Student: The target is a DUF1364 domain-containing protein from Gilliamella: MMIKQVIYRNSKWLDAVKSIEYCVLCGCYCQTQPAHRNEGKGMGMKTDDCACAALCNQCHYQIDNGKELTREERRILLDKAIVLTIIQLARRGKIGVMKA

The starting binder is a nanobody: QVKLQQSGGGLVQPGGSLRLSCAASESISNTLLMGWYRQAPGNQRELVATIVIGDTIIYADSVKGRFTISRDNAKNTVYLQMNNLEPGDTAVYYCNLITSRGGPTWRSYWGQGTQVTVSS

The predicted pose of the binder on its target:
């Protein structure tokens, strides 16, 4: 199988992320927003829609602009948040493996 | 306010071992990051080891295979086991905790520092 170089865009994926009712980093009950991974891209570029985390507004701001952690530490936290979000999507039946 | 109390450290010969401890005054089970940094004279503070939320562990390349970070949530304590110490490991070691404590405001807390000296 060859992986294409087209960025994955899927509004239904983003809707599923928004359906998670708590921030995967701080745990606050809120309307979460999809926070895209920024690794390897310049400012303002978006990665694949599947590479996003369910974050509250404040944690999203801290990931992008926070001063308490280095850029590398913010990247590590965002990548973990993406993993936690994917786990939640799978547990809630929002994503799965297609039949062969 | 979280207080971090460090213990351990001291003088050790090359090849020796030390165990550092950092006890938090509050629960550490929901921290974003908790771990260890070090600073040698004339250098910037550098990451040594950290436990990221969800139990992912990150080590600096210079300590991989020699240092082990762990935690005991019941005691609110994180540990750094340091084996095969080298003179280049000489530094002041700082415990650091980043928390969001049930809300979006991130806070960073630092221990008082402990000296580790590796010399023959």
């Amino acid at each position: 199988m060859m992986i294409k170089q087209v960025i994955y865009r899927n509004s239904k994926w983003l809707d599923a992320v928004k359906s998670i009712e708590y921030c995967v980093l701080c745990g606050c009950y809120c309307q979460t927003q999809p926070a895209h991974r920024n690794e390897g891209k310049g400012m303002g570029m978006k990665t694949d829609d599947c590479a996003c985390a369910a974050l509250c507004n404040q944690c999203h701001y801290q990931i992008d602009n926070g001063k308490e952690l280095t850029r590398e530490e913010r990247r590590i936290l965002l990548d973990k948040a993406i993993v936690l979000t994917i786990i939640q999507l799978a547990r809630r039946g929002k994503i799965g493996v297609m039949k062969a | 306010q979280v207080k971090l109390q460090q213990s351990g450290g001291g003088l050790v010969q090359p090849g020796g071992s030390l165990r550092l401890s950092c006890a938090a005054s509050e629960s550490i089970s929901n921290t974003l990051l908790m771990g260890w940094y070090r600073q040698a004279p004339g250098n910037q503070r550098e990451l040594v080891a950290t436990i990221v939320i969800g139990d992912t562990i990150i080590y600096a390349d210079s300590v991989k295979g020699r240092f082990t970070i762990s935690r005991d949530n019941a005691k609110n304590t994180v540990y750094l086991q340091m084996n095969n110490l080298e003179p280049g490991d000489t530094a002041v070691y700082y415990c650091n905790l980043i928390t969001s404590r049930g809300g979006p405001t991130w806070r960073s807390y630092w221990g008082q520092g402990t000296q580790v000296t590796v010399s023959s």

Numbering runs sequentially along each chain, without an antibody scheme. How does the binder sit?

Tutor: All the structures and effects here are computed predictions of the interface, not measurements. In CDR1, the binder's L32 rests on target L25, and L33 on target L69, E73 and L77. Framework Y37 hydrogen-bonds to target E73. In CDR2, V52 and I58 cover target I76, with V52 also reaching L77. In CDR3, I98, S100 and P104 meet target L69, C26 and Q58 respectively, while W106 spans target C59, Q62, I63, L69 and L77.

Student: Do the binder replacements S100F+G103F+W106T make it bind better?

Tutor: No, it is predicted to bind far worse, and the mutant cannot be placed reliably. Threonine is probably too small to cover the largely hydrophobic patch under W106, though the new phenylalanines could also crowd target C26.

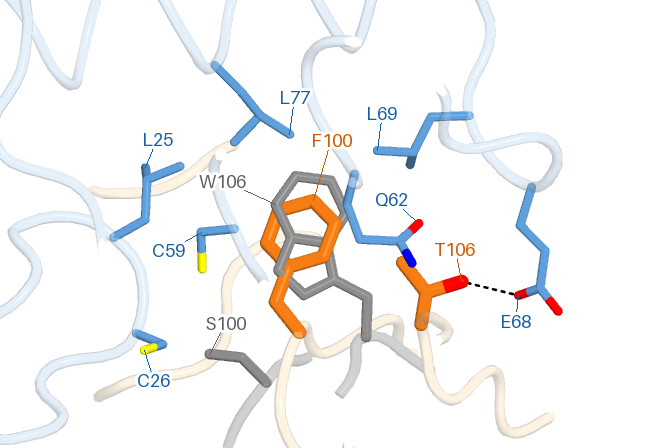
W106T and S100F near target C26, C59, Q62 and L69, with old side chains gray, new ones orange and target residues blue. Here and below, any dashes link polar atoms that lie close in one sampled model; the description keeps to bonds found in a majority of the models.

Student: Assess whether L33A+S108H damages binding.

Tutor: It does; predicted binding suffers against the starting design, and the pose is uncertain. Alanine may give up the contacts of L33 with target L69, E73 and L77, while histidine adds bulk where S108 grazes target E68. Either could be responsible.

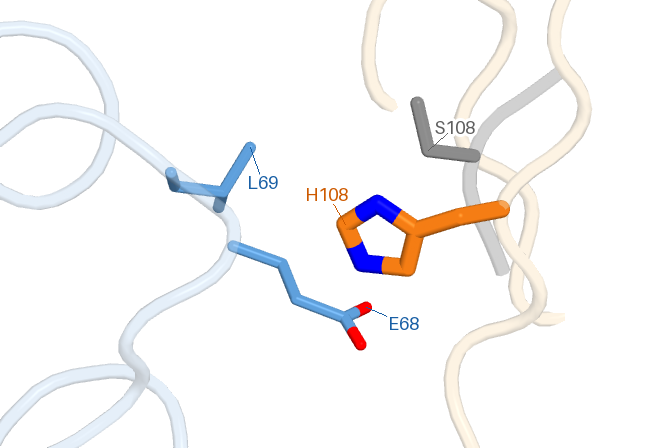
S108H beside target E68 and L69.

Student: Does I98V strengthen binding?

Tutor: Yes, it strengthens predicted binding, making this the best design so far. Valine keeps the CDR3 contact with target L69 using one carbon less, and binder W106 now reaches target L25. The smaller side chain may let the loop settle closer.

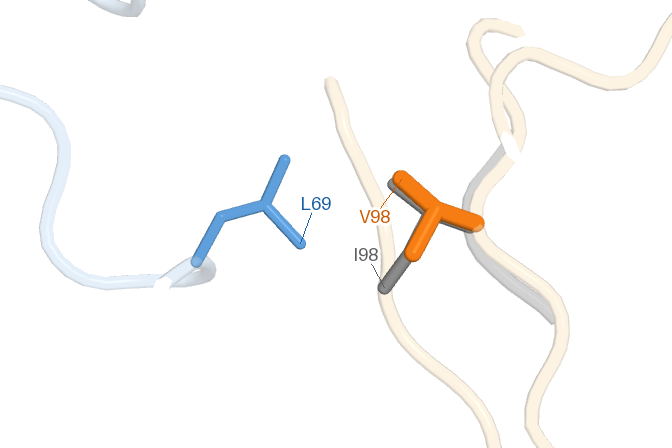
I98V beside target L69.

Student: With V98 in place, does L32A+I53N make it bind better?

Tutor: No, it is expected to bind far worse, with no dependable placement. In the best design so far, L32 lies against target L25 and L77, and CDR2's I53 skims target V24, L25, L77 and K80. Shortening one and making the other polar probably uncovers those target leucines.

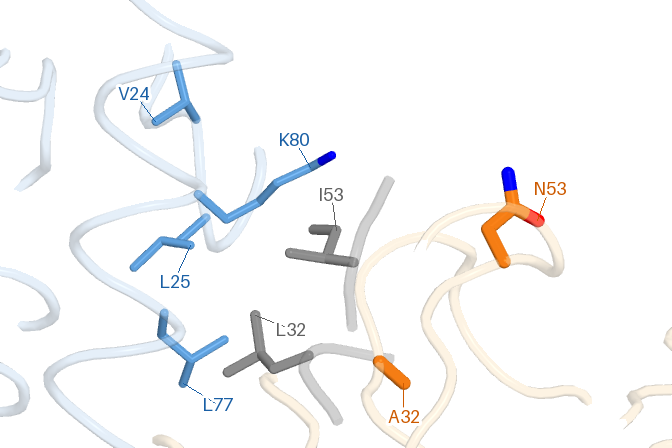
I53N and L32A, laid onto the earlier design's pose, near target V24, L25, L77 and K80.

Student: Is V52I damaging to binding?

Tutor: It is; modelled binding suffers. This CDR2 residue keeps target I76 but trades K80 for L77, while binder L32 and L33 both lose target L77. The extra carbon seems to compete with those leucines for the same surface.

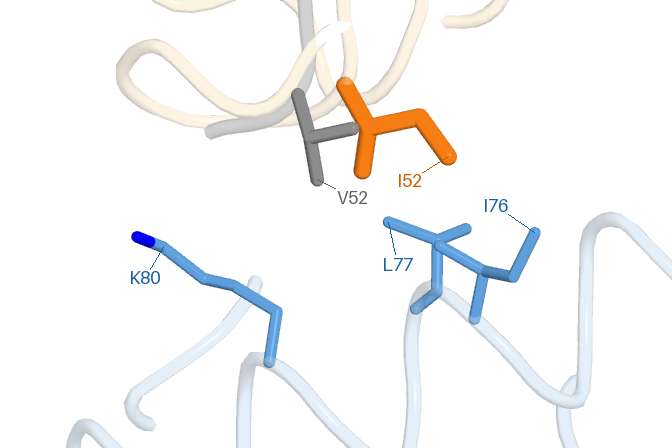
V52I among target I76, L77 and K80.

Student: Does I53F+G102S strengthen binding?

Tutor: No, predicted binding gets weaker. F53 makes fuller contact with target L25, L77 and K80 and adds L84. In CDR3, however, S102 finds no lasting partner and S100 loses target C26. The gain at one loop may come at the other's expense.

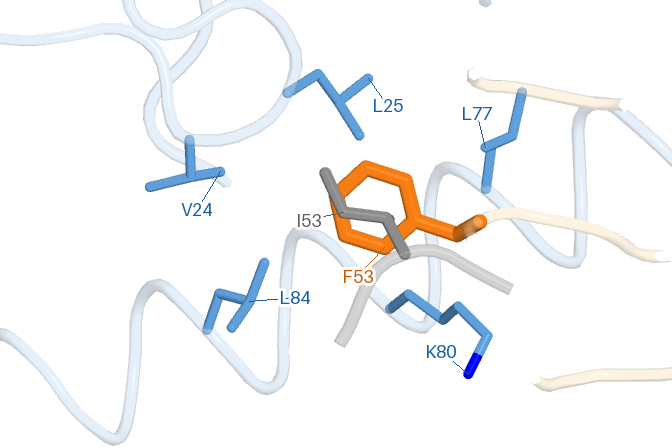
I53F with target V24, L25, L77, K80 and L84.

Student: Does I53T+T56I give better binding?

Tutor: No, computed binding is worse. Binder T53 leans on target K80, but isoleucine at 56 lacks the hydroxyl of threonine, and the hydrogen bond from that position to K80 disappears. That loss is a plausible cause, though 53 also becomes less hydrophobic.

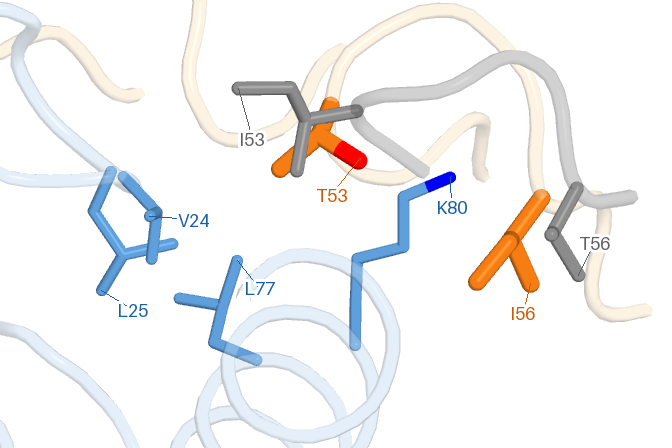
I53T and T56I near target L25, L77 and K80.

Student: Assess whether S108T harms binding.

Tutor: It does; predicted binding drops. CDR3's S108 has a backbone hydrogen bond with target E68, and threonine still hydrogen-bonds there, but binder W106 loses target L25. Perhaps the branched side chain nudges the loop.

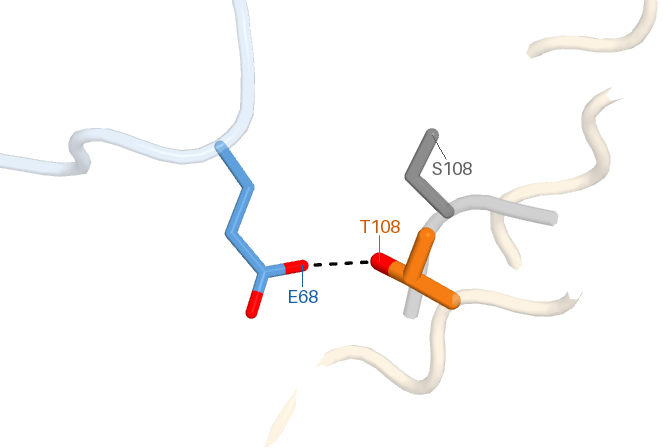
S108T beside target E68.

Student: Does L32G+V98L+G102M strengthen binding?

Tutor: No, binding is predicted to get far weaker, and no trustworthy pose emerges. Glycine removes the side chain covering target L25 and L77, leucine enlarges the residue facing target L69, and methionine adds bulk near target C26. Their effects cannot be separated.

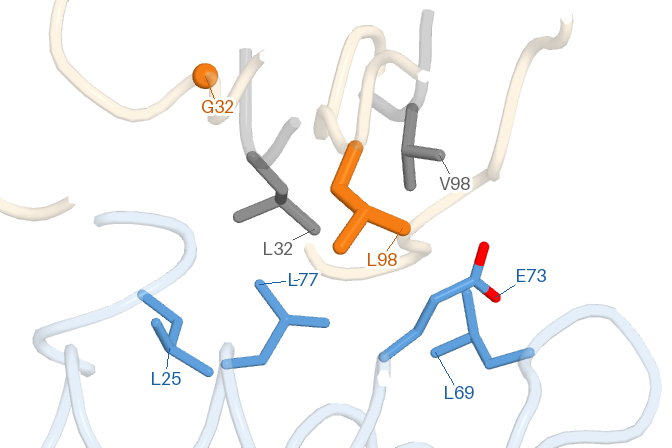
V98L and L32G near target L25, L69, E73 and L77.

Student: Does L32S+L33F+G102S make it bind better?

Tutor: No, it is predicted to bind far worse, and its position is unresolved. Serine at 32 offers a small polar group to two target leucines, and phenylalanine at 33 may be too large beside target E73 and L77.

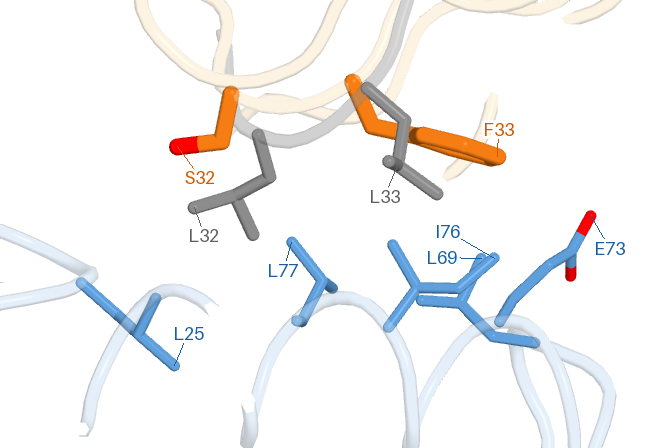
L33F and L32S, laid onto the earlier design's pose, near target L25, L69, E73 and L77.

Student: Does S100N+S108I damage binding?

Tutor: It does; expected binding suffers. Binder N100 still meets target C26, but I108 touches target E68 without the earlier hydrogen bond. Binder V98 loses target L69, and W106 loses target L25 and I63. Binder L47 and I58 gain contacts around target E73, apparently too little to offset the loosened CDR3.

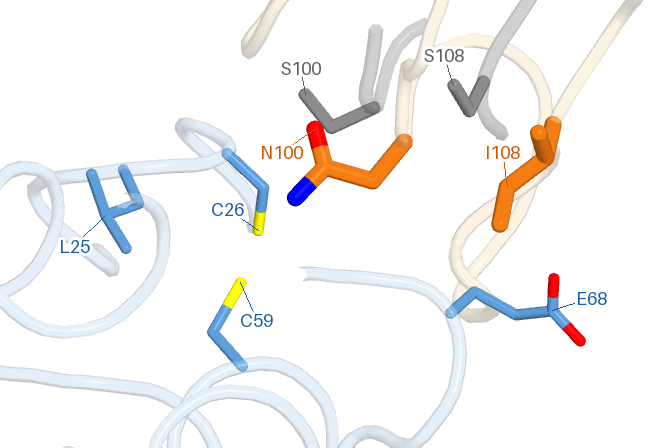
S100N and S108I with target L25, C26, C59 and E68.

Student: Does L32V+G54A+S100A strengthen binding?

Tutor: No, modelled binding weakens. The shorter V32 keeps target L77 but misses L25, and binder L33 loses target L77. Binder A100 retains target C26, while A54 has no regular partner. Thinner hydrophobic cover from CDR1 is the likeliest explanation.

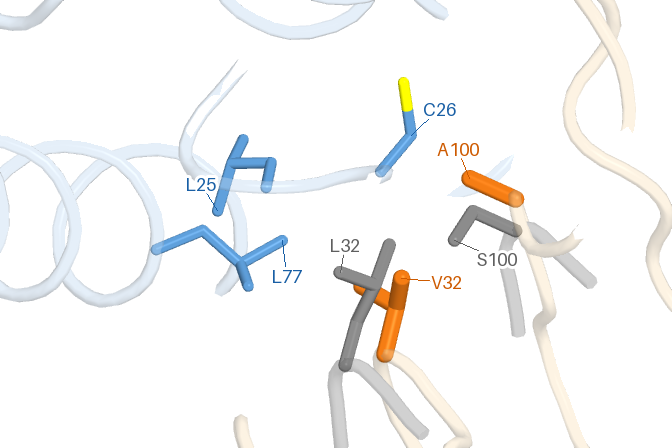
L32V and S100A near target L25, C26 and L77.

Student: Does L33S+I53L make it bind better?

Tutor: Yes, predicted binding goes up, and both replacements join I98V in the best design so far. Serine at 33 hydrogen-bonds to target E73, whose carboxylate plausibly prefers a hydroxyl to a leucine. L53 sits against target L77 and K80, which isoleucine only brushes. Binder T50, T56 and I58 gain target E73, I76 and E72 respectively, although L32 and W106 lose target L25. CDR2 seems better seated on the helix, but neither replacement can take sole credit.

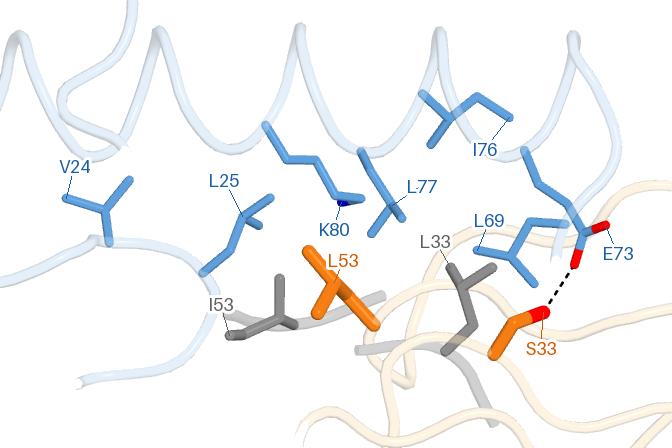
I53L and L33S with target L25, E73, L77 and K80.

Student: On that design, assess whether V52I+G102R+P104G damages binding.

Tutor: It doesn't; predicted binding is stable, so the best design so far stands. Like valine, I52 touches target E73, I76 and L77, and binder L47 gains E73. R102 has no consistent partner, and G104 only skims target Q58 and nearby cysteines, where proline rests on Q58.

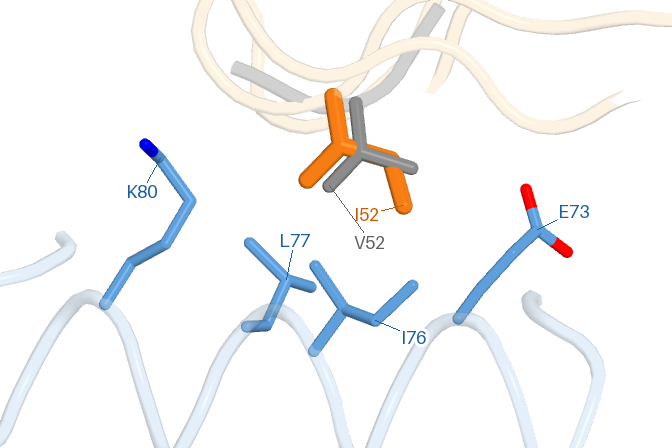
V52I against target E73, I76, L77 and K80.

Student: Does S33H+S100G+G102R strengthen binding?

Tutor: No, computed binding gets far weaker. Binder H33 keeps a hydrogen bond to target E73 and adds contact with L69, while G100 and R102 merely graze target C26. Histidine may crowd its site, or glycine may loosen CDR3, but the contacts don't explain so large a drop.

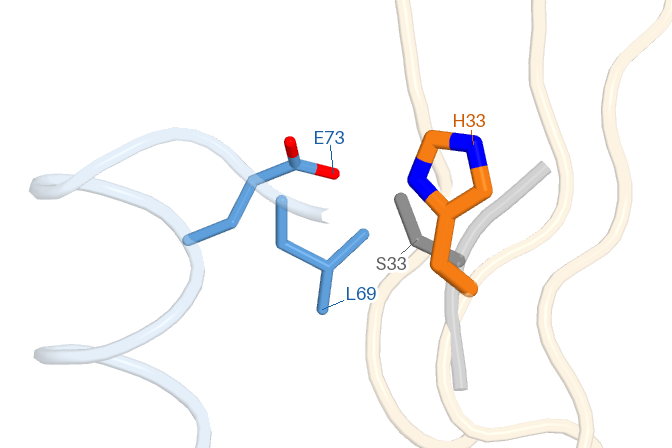
S33H beside target L69 and E73.

Student: Does V52I+I58L+G102R make it bind better?

Tutor: Yes, predicted binding goes up, and this becomes the best design so far. I52 keeps valine's partners, and L58 holds target E72 and I76 while leaving E73, which binder L47 picks up. R102 still has no stable contact, but binder R101 now hydrogen-bonds to the backbone of target C26, and T105 to target Q62, as P104 eases off target Q58. The benefit may therefore be indirect. The earlier mutant with V52I+G102R hints that I58L matters, but it also carries P104G.

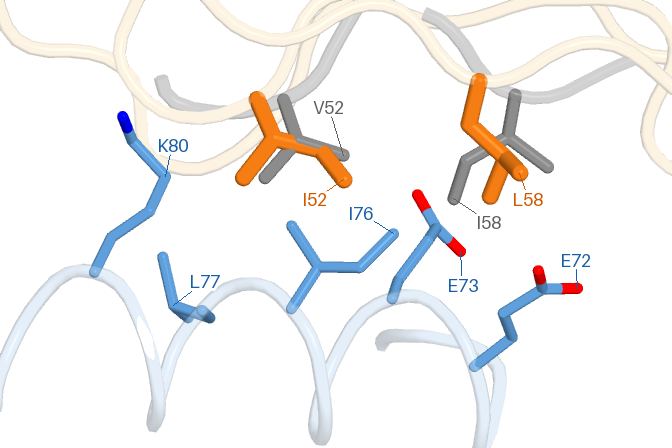
V52I and I58L along target E72, E73, I76, L77 and K80.

Student: From there, does P104G alone damage binding?

Tutor: It doesn't; expected binding holds steady, and proline stays. Glycine lightly contacts target C26, C56, Q58 and C59, and binder W106 gains target E68. The hydrogen bonds from binder R101 and T105 vanish, which suggests that they are not essential.

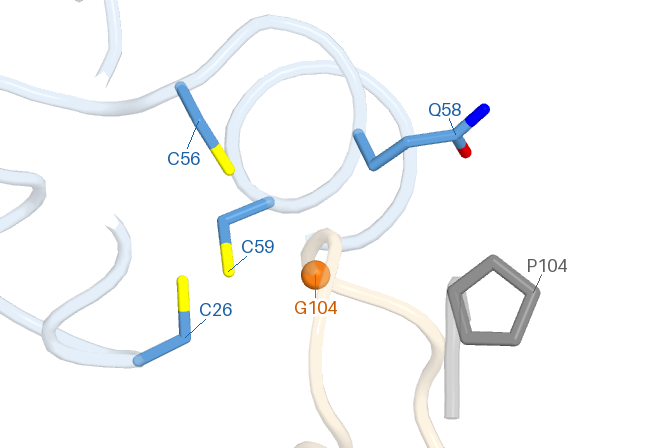
P104G, with the old binder laid onto the new pose, near target C26, C56, Q58 and C59.

Student: Does S100A strengthen binding?

Tutor: No, predicted binding stays about the same, and serine is kept. Alanine also rests on target C26, so the hydroxyl appears dispensable. Binder R101 again loses its hydrogen bond at no evident cost.

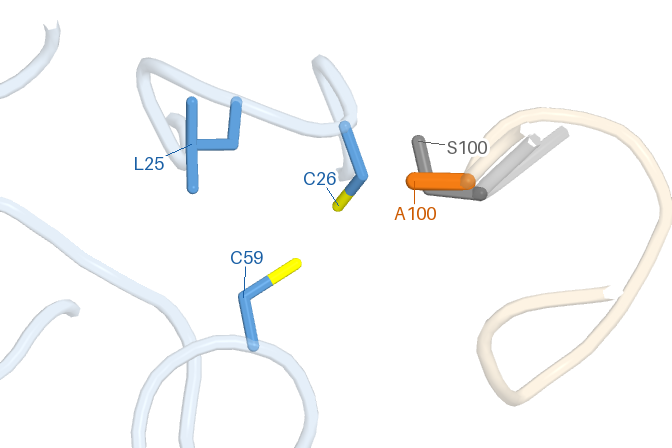
S100A near target L25, C26 and C59.

Student: Which design is best overall?

Tutor: The one carrying L33S+V52I+I53L+I58L+I98V+G102R: QVKLQQSGGGLVQPGGSLRLSCAASESISNTLSMGWYRQAPGNQRELVATIILGDTILYADSVKGRFTISRDNAKNTVYLQMNNLEPGDTAVYYCNLVTSRRGPTWRSYWGQGTQVTVSS

It is predicted to bind far better than the start, with moderate confidence in the modelled interface.

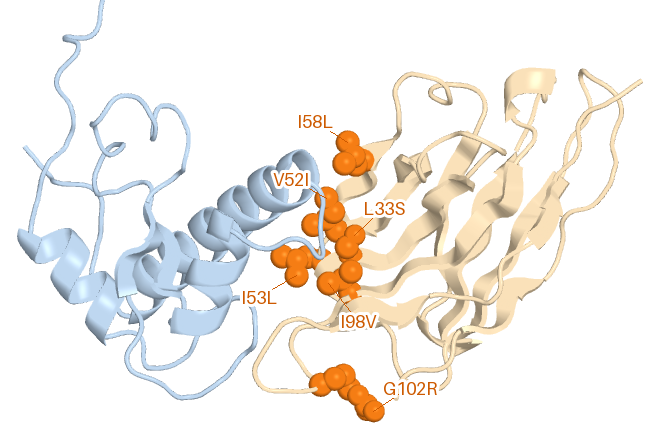
The whole final complex, with the target pale blue, the binder pale orange and side chains that differ from the start as orange spheres.

Student: What does this target want from a binder?

Tutor: The predictions favor aliphatic cover over the target helix at I76 and L77, here from binder L32, I52, L53 and L58. Isoleucine at 52 depends on its setting, since it hurts when introduced alone with L33 and I53 present. The target's charged residues take polar partners: binder S33 and Y37 hydrogen-bond to E73, while K80 gets a hydrogen bond from binder T56 and a salt bridge from D55.

In CDR3, they favor compact valine at 98 against target L69, tryptophan at 106 across target C59, Q62, I63, L69 and L77, serine or alanine at 100 beside target C26, and serine at 108 beside target E68. Position 104 accepts proline or glycine.

They argue against larger residues at 108 and, with less certainty because these replacements come in combinations, against shrinking L32 or W106, placing rings at 33, making 53 polar or aromatic, and removing the hydroxyl at 56.